# Shaping a helical minibinder against YbeY

The starting design is a 78-residue helical minibinder, modelled against the endoribonuclease YbeY from Leptonema. All structures and binding effects here are computed estimates, and only experiments could confirm them.

Target sequence: MKPLTHRILLDDSGLLHTEQLDRLKSNLMLCLDFIAESEEAGDLFELSVSFVTDEEIRQINREFREKDKATDVLSFSQFEGEPMPTPDGVQPLGDLIVSVETARKQSAEIGHSEEYELNRLLVHGLFHLLGYDHEVSAEEERIMQGREDALLKLLEERGQIP

Starting binder: GELSEDELRELFEEYADDFLEDIRNSEDPDPFSEENLIKLSEFFQENKEELRDRGVRLKHIVPFRHRLRDRIIEELRQ

Computed backbone of the complex, before any changes:
């Protein structure tokens, strides 16, 4: 059977309300549509996201990235942004681990809503899954930021950020 | 989930062994051919779905699957 939509898998550690998860999933659908139009028309993607605590993301970061600290988002790219042949035409982008507690702290520091910050972190993580790496060069950082800004503007205009 | 870290590791190692045997038996000698890359994509999709159906949380699945991906790719390049 050929899929008709992107495949988005979400879970959390009881940190978010069902309505928040539904809105975040709807926004991710818009993000993946934007990405599909930018890369190749008509592509479908698979993405999974787990929303976790600071302690949980710190443990994952320590064990799998050799850094013993909390962070806002970890990305685990399936094929480093490279298009791959798949049995059903759905491209596996990979997985994101997002700290809700860090998002809450960052939103308070910046002065925007917690849910806006969660969307910002998701957009940031998506471009990492596509192979952008702002730690490589300042030029790549500027390109990635411009793409993130465009997608966040799309979410502000057409998405669900209460 | 219900699986311990050691049980997850052991399960992923079994998945890898089964997959690598499939590639050794494939018609295309290039492990990175389109046919074999499709098999790799199926392998990861099915394993994630199976573990999620068993109630294993993504936070436990994701890091082990990524490490296993690296191992499989390294072995195929040998």
């Amino acid at each position: 059977m050929k899929p008709l939509t992107h495949r988005i898998l979400l879970d959390d550690s009881g940190l978010l309300h069902t309505e928040q998860l539904d809105r975040l999933k709807s926004n991710l659908m818009l993000c993946l549509d934007f990405i599909a139009e930018s890369e190749e028309a008509g592509d479908l993607f698979e993405l999974s996201v787990s929303f976790v605590t600071d302690e949980e993301i710190r443990q994952i970061n320590r064990e799998f990235r050799e850094k013993d600290k909390a962070t806002d988002v970890l990305s685990f790219s399936q094929f480093e942004g490279e298009p791959m042949p798949t049995p059903d035409g759905v491209q596996p982008l990979g997985d994101l681990i997002v700290s809700v507690e860090t998002a809450r702290k960052q939103s308070a520091e910046i002065g925007h809503s917690e849910e806006y910050e969660l969307n910002r972190l998701l957009v940031h993580g998506l471009f990492h899954l596509l192979g952008y790496d702002h730690e490589v060069s300042a030029e790549e950082e500027r390109i990635m930021q411009g793409r993130e800004d465009a997608l966040l503007k799309l979410l502000e205009e057409r998405g669900q950020i209460p | 989930g219900e699986l311990s870290e050691d049980e997850l590791r052991e399960l992923f190692e079994e998945y890898a062994d089964d997959f690598l045997e499939d590639i050794r038996n494939s018609e295309d000698p290039d492990p990175f051919s389109e046919e074999n890359l499709i098999k790799l994509s199926e392998f990861f999709q099915e394993n994630k779905e199976e573990l999620r159906d068993r109630g294993v949380r993504l936070k436990h699945i994701v890091p082990f699957r990524h490490r296993l991906r690296d191992r499989i790719i390294e072995e195929l390049r040998q």

The binder's second helix lies along a target loop containing Phe79, Met84, Pro85 and Pro87. Its third helix crosses YbeY's strands near Asp11, Phe76 and Asp95 and reaches the helix bearing Ile60 and Phe64. Each trial mutates the best design so far, called the parent sequence, and is compared with it.

## Trial 1: Glu34Tyr

Glu34Tyr is far inferior by the score. In the parent sequence, Glu34 rests against the target's Pro85. Aromatic rings often stack well on proline, yet this variant has no reliable predicted placement on YbeY, and that contact does not explain why.

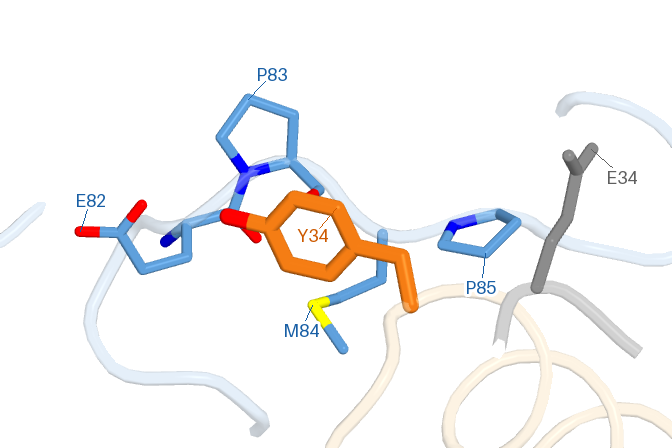
Glu34Tyr, laid onto the parent's pose near Met84 and Pro85, with the old side chain gray, the new one orange and target residues blue. Only one of the repeated predictions is pictured each time, with dashes for its possible hydrogen bonds; the description keeps to bonds found in a majority of the models.

## Trial 2: Ile38Met, Gln45Trp, Leu58Val and Lys59Arg

Together, Ile38Met, Gln45Trp, Leu58Val and Lys59Arg score as far inferior. In the parent, Ile38 covers YbeY's Pro85 to Pro87, and Gln45 only grazes the target. Leu58 sits on the target's Leu9, Asp11 and Ser48, while Lys59 pairs with its Glu56. The variant's pose is uncertain, and this trial cannot separate the four effects.

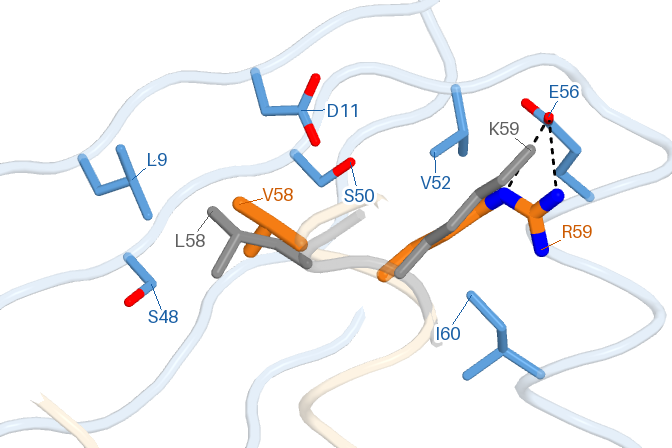
Lys59Arg and Leu58Val with target residues including Leu9, Asp11, Val52 and Glu56.

## Trial 3: Val62Leu

By the score, Val62Leu is far inferior. Val62, on the third helix, nestles against the target's Phe76, Asp95 and Ile97. Leucine is also hydrophobic but reaches farther, and no dependable pose emerges, which suggests there is little spare room here.

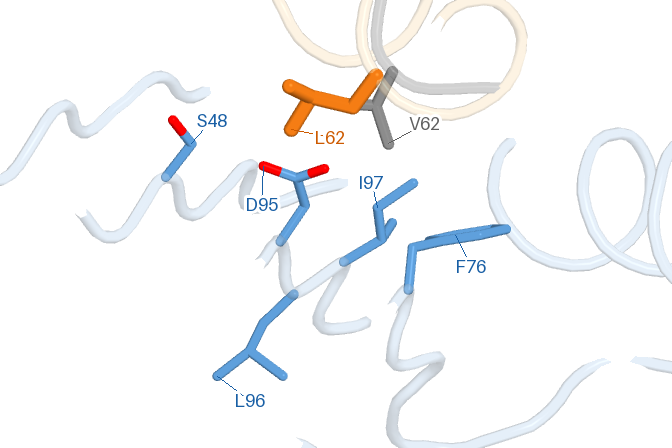
Val62Leu beside the target's Phe76, Asp95 and Ile97.

## Trial 4: Lys59Arg

Lys59Arg alone proves far inferior by the score. Lys59 lies against YbeY's Val52 and forms a salt bridge with its Glu56. Arginine keeps the charge, but the binder is no longer placed with confidence. Its long side chain and broad tip may fit this spot poorly.

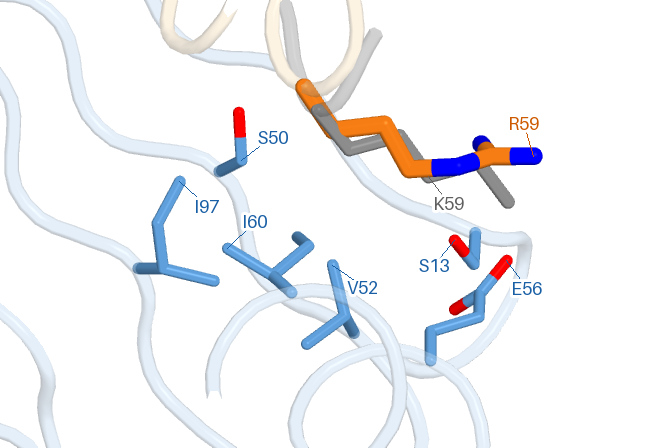
Lys59Arg near the target's Val52, Glu56 and Ile97.

## Trial 5: Ser41Val

Ser41Val is superior by the score and becomes the parent sequence. Ser41, on the second helix, hydrogen-bonds to the backbone of the target's Pro85 and touches Thr86. Valine gives up that bond and meets YbeY's Phe79, Met84, Pro87 and Pro92. Filling this nonpolar hollow probably outweighs both the lost bond and another that disappears between the binder's Lys48 and the target's Ser48.

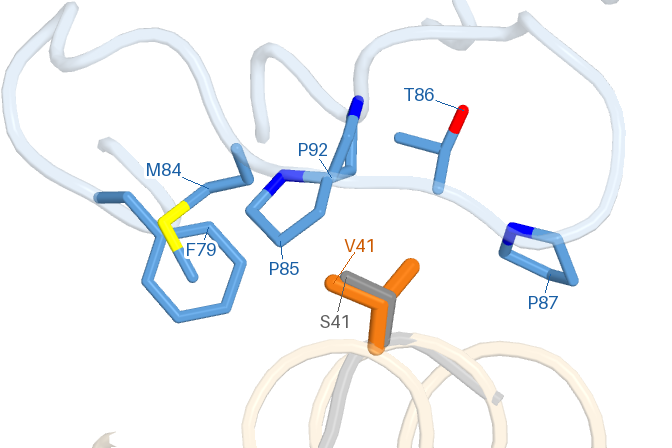
Ser41Val among the target's Phe79, Met84, Pro87 and Pro92.

## Trial 6: Gln45Arg

The score rates Gln45Arg superior, so it joins Val41 in the parent sequence. Where glutamine merely brushes the target, arginine forms salt bridges with YbeY's Glu46 and Asp88 and a hydrogen bond to the Val90 backbone. These gains appear to offset the target's nearby positive Arg7 and the loss of binder Lys48's bridge to Glu46.

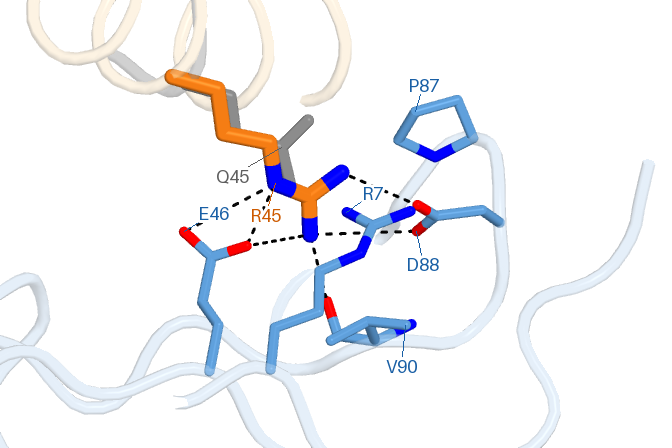
Gln45Arg with the target's Arg7, Glu46, Asp88 and Val90.

## Trial 7: Arg45Lys

Arg45Lys comes out inferior by the score. Lysine keeps the links to the target's Asp88 and Val90 but loses Glu46, which pairs with the binder's Lys48 again. Arginine's branched tip seems better able to engage both acids at once, and it stays.

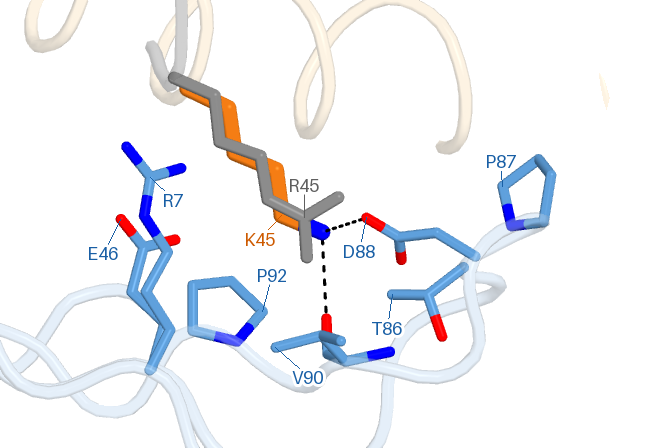
Arg45Lys near the target's Glu46, Asp88 and Val90.

## Trial 8: Glu34Tyr, Arg45Lys, Arg57His and Lys59Gln

The combination of Glu34Tyr, Arg45Lys, Arg57His and Lys59Gln is far inferior by the score, with no trustworthy pose. The first two have already fared poorly alone. The others replace binder residues that form salt bridges with YbeY's Asp11 and Glu56, but their individual costs are unknown.

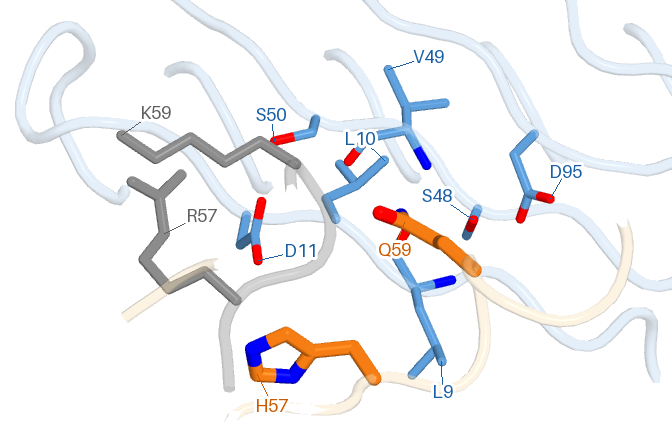
Lys59Gln and Arg57His, laid onto the parent's pose near the target's Asp11, Ser48 and Ser50.

## Trial 9: Leu58Arg

Leu58Arg scores as far inferior. Leu58 lies on the target's Leu9, Asp11 and Ser48, and its backbone hydrogen-bonds to Asp11. The arginine variant finds no convincing position. Despite the nearby acid, a long, charged side chain is probably a poor substitute for leucine's close nonpolar fit.

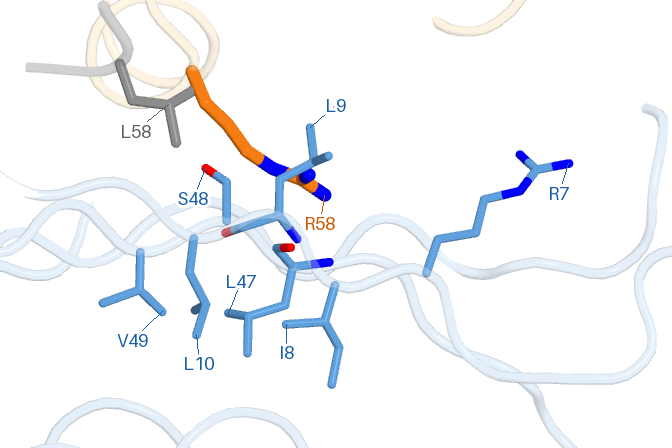
Leu58Arg, laid onto the parent's pose near the target's Arg7, Leu9 and Ser48.

## Trial 10: Glu5Gln, Leu37Tyr, Leu40Val and Arg67Asn

As a set, Glu5Gln, Leu37Tyr, Leu40Val and Arg67Asn are inferior by the score. Gln5 removes a negative charge near YbeY's Glu63, and Tyr37 adds a hydrogen bond to its Glu80. However, the shorter Val40 loses the target's Phe79, and Asn67 drops a bond to the Glu63 backbone. The binder's Val41 also leaves the target's Phe79, Met84 and Pro92. Looser packing on this loop may matter, though no single mutation can be blamed.

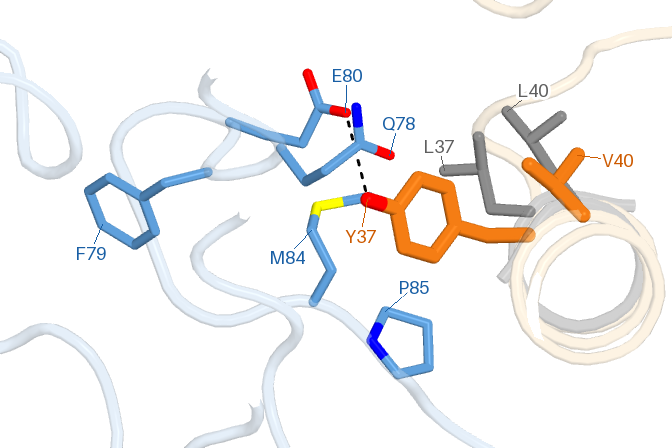
Leu37Tyr and Leu40Val beside the target's Phe79, Glu80 and Met84.

## Trial 11: Lys48Arg

With Lys48Arg, the design is superior by the score, and the mutation is carried forward. The binder's Lys48 pairs with the target's Asp95. Arginine instead bridges to Glu46 and leans on Leu9, while the backbone of the binder's Lys59 gains a hydrogen bond to YbeY's Ser50. Combining charge pairing with packing may explain the gain.

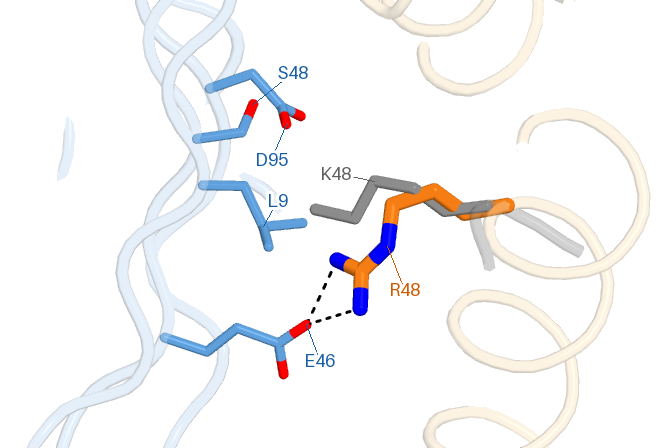
Lys48Arg with the target's Leu9, Glu46 and Asp95.

## Trial 12: Pro63Ala

Pro63Ala is far inferior by the score. The binder's Pro63 fits against the target's Ile60 and Phe64, whereas alanine reaches only Phe64. Several second-helix contacts also disappear, including Val41's with YbeY's Phe79. Alanine usually suits helices, but here proline's ring may both fill the surface and help set the binder's angle.

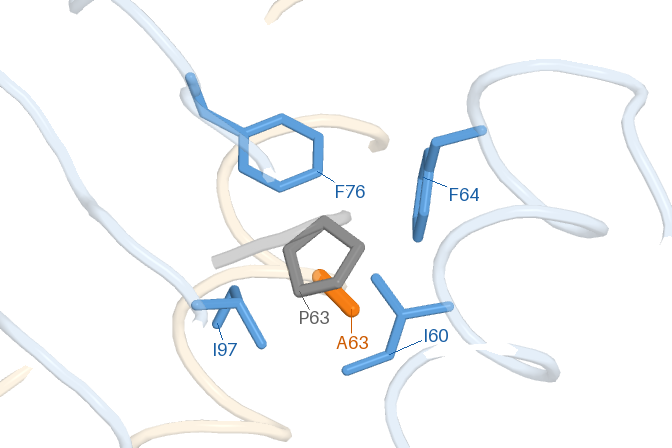
Pro63Ala beside the target's Ile60, Phe64 and Phe76.

## Trial 13: Phe44Leu, Arg45Lys, Arg48Lys and Leu58Ile

The score places Phe44Leu, Arg45Lys, Arg48Lys and Leu58Ile, taken together, as far inferior. They remove an aromatic ring from the target's Gln78 and Phe79, replace both arginines that pair with its Glu46, and reshape the side chain beside its Asp11. Each swap looks conservative, yet the resulting pose is unreliable. Both lysines have scored below arginine in single comparisons, so they may contribute.

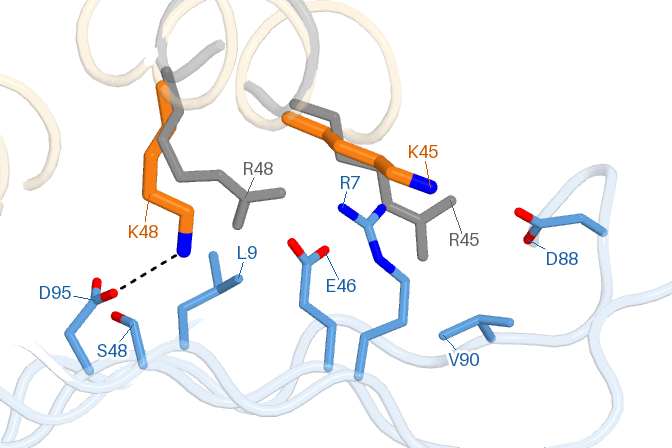
Arg45Lys and Arg48Lys near the target's Leu9, Glu46, Asp88 and Asp95.

## Trial 14: Arg69Lys

Arg69Lys turns out inferior by the score. Both side chains hydrogen-bond to the backbone of YbeY's Ser77 and Gln78, but only arginine forms a salt bridge with Glu80. Lysine settles against the target's Phe79, which loses contact with the binder's Val41 and Phe44. The missing bridge and rearranged packing are plausible causes.

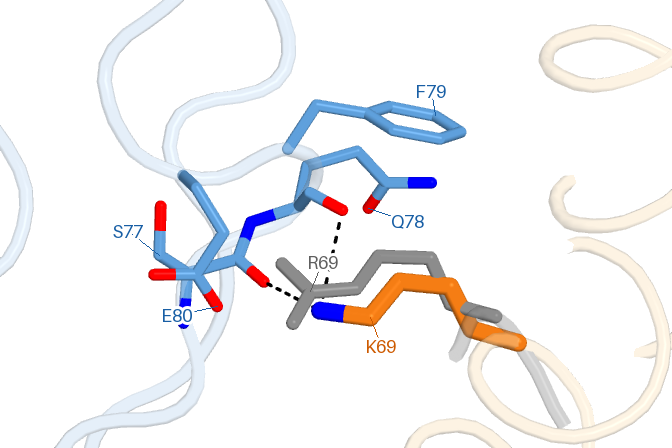
Arg69Lys alongside the target's Ser77, Gln78, Phe79 and Glu80.

## Trial 15: Val62Ala

Val62Ala is about level by the score, so the parent sequence keeps valine. Alanine still touches the target's Asp95 but no longer reaches Phe76, which the binder's Pro63 now contacts. That may compensate. Set beside the leucine result, this suggests position 62 tolerates shrinking much better than growing.

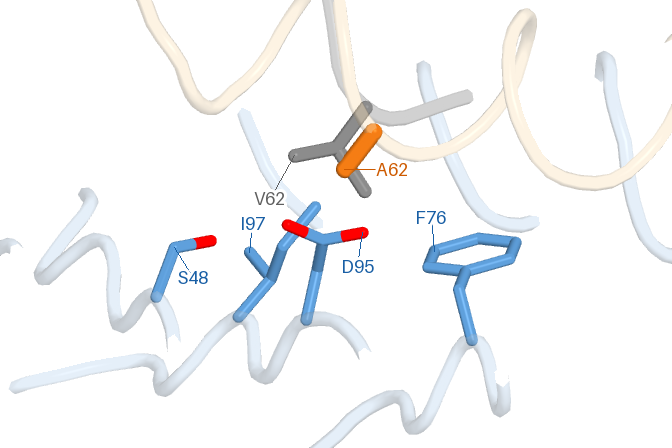
Val62Ala near the target's Phe76, Asp95 and Ile97.

## Trial 16: Glu5Phe, Lys59His, Val62Ala and Arg65Lys

Glu5Phe, Lys59His, Val62Ala and Arg65Lys are jointly superior by the score, and all four enter the parent sequence. Phe5 lies against YbeY's Gln59 and Glu63, replacing a likely charge repulsion. His59 gives up the salt bridge to the target's Glu56, but adds a side-chain hydrogen bond to Ser50 and a contact with Ile97. Lys65 preserves arginine's links to the target's Gln78 and Asp95.

Nearby, the binder's Arg57 gains hydrogen bonds to YbeY's Ser13 and Ser50. Ala62 alone makes little difference, so the gain probably involves the other mutations, but none is isolated.

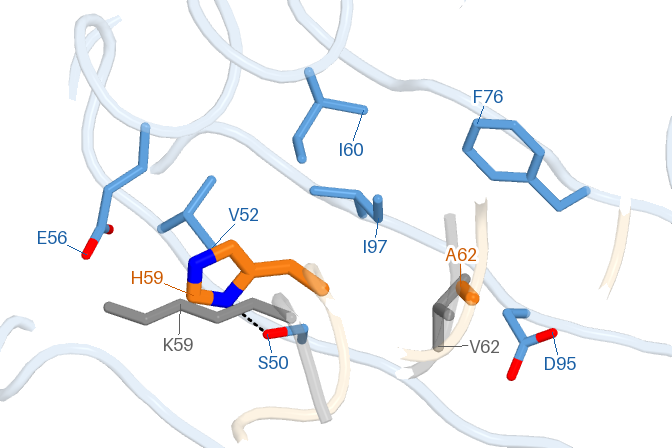
Lys59His and Val62Ala among the target's Ser50, Val52, Glu56, Asp95 and Ile97.

## Trial 17: Arg52Leu

Arg52Leu leaves the score essentially unchanged and is not kept. The binder's Arg52 only skims the target's Leu9, and leucine makes no consistent contact. This position seems too peripheral in the current pose for the swap to matter.

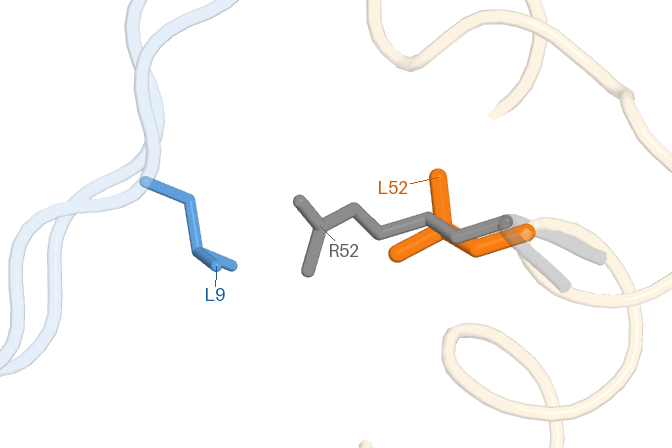
Arg52Leu near the target's Leu9.

## The resulting design

The best design comes from trial 16 and carries Glu5Phe, Ser41Val, Gln45Arg, Lys48Arg, Lys59His, Val62Ala and Arg65Lys. It is far superior to the start by the score, and its interface is predicted with confidence.

Final binder: GELSFDELRELFEEYADDFLEDIRNSEDPDPFSEENLIKLVEFFRENREELRDRGVRLHHIAPFKHRLRDRIIEELRQ

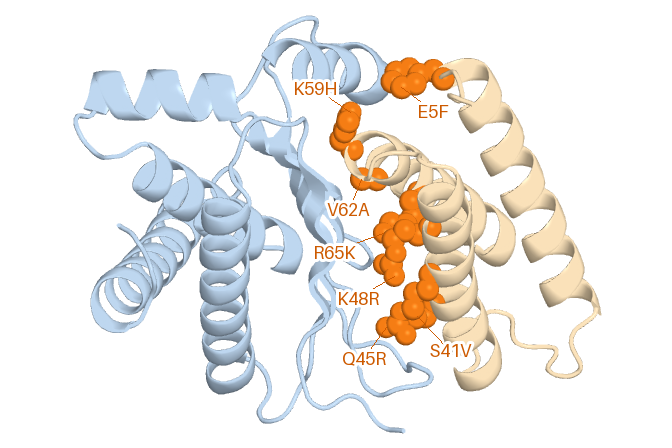
The final complex, with the target pale blue, the binder pale orange and side chains that differ from the start as orange spheres.

## What YbeY wants from a binder

The predictions favor nonpolar packing along the target loop from Phe79 to Pro92, with valine at binder position 41 and neighbors Leu37, Ile38, Leu40 and Phe44 completing the surface. They favor arginine over lysine at binder positions 45, 48 and 69, facing YbeY's Glu46, Asp88 and Glu80. The binder's Arg57 and Lys65 supply further bridges to the target's Asp11 and Asp95.

On the binder's third helix, the predictions favor a close fit: leucine at 58, valine or alanine at 62, and proline at 63. His59 and Phe5 belong to the best design, though they are supported only as part of a group. The changes to avoid are arginine at 58 or 59, leucine at 62, alanine at 63 and tyrosine at 34, each of which alone sharply lowers predicted binding.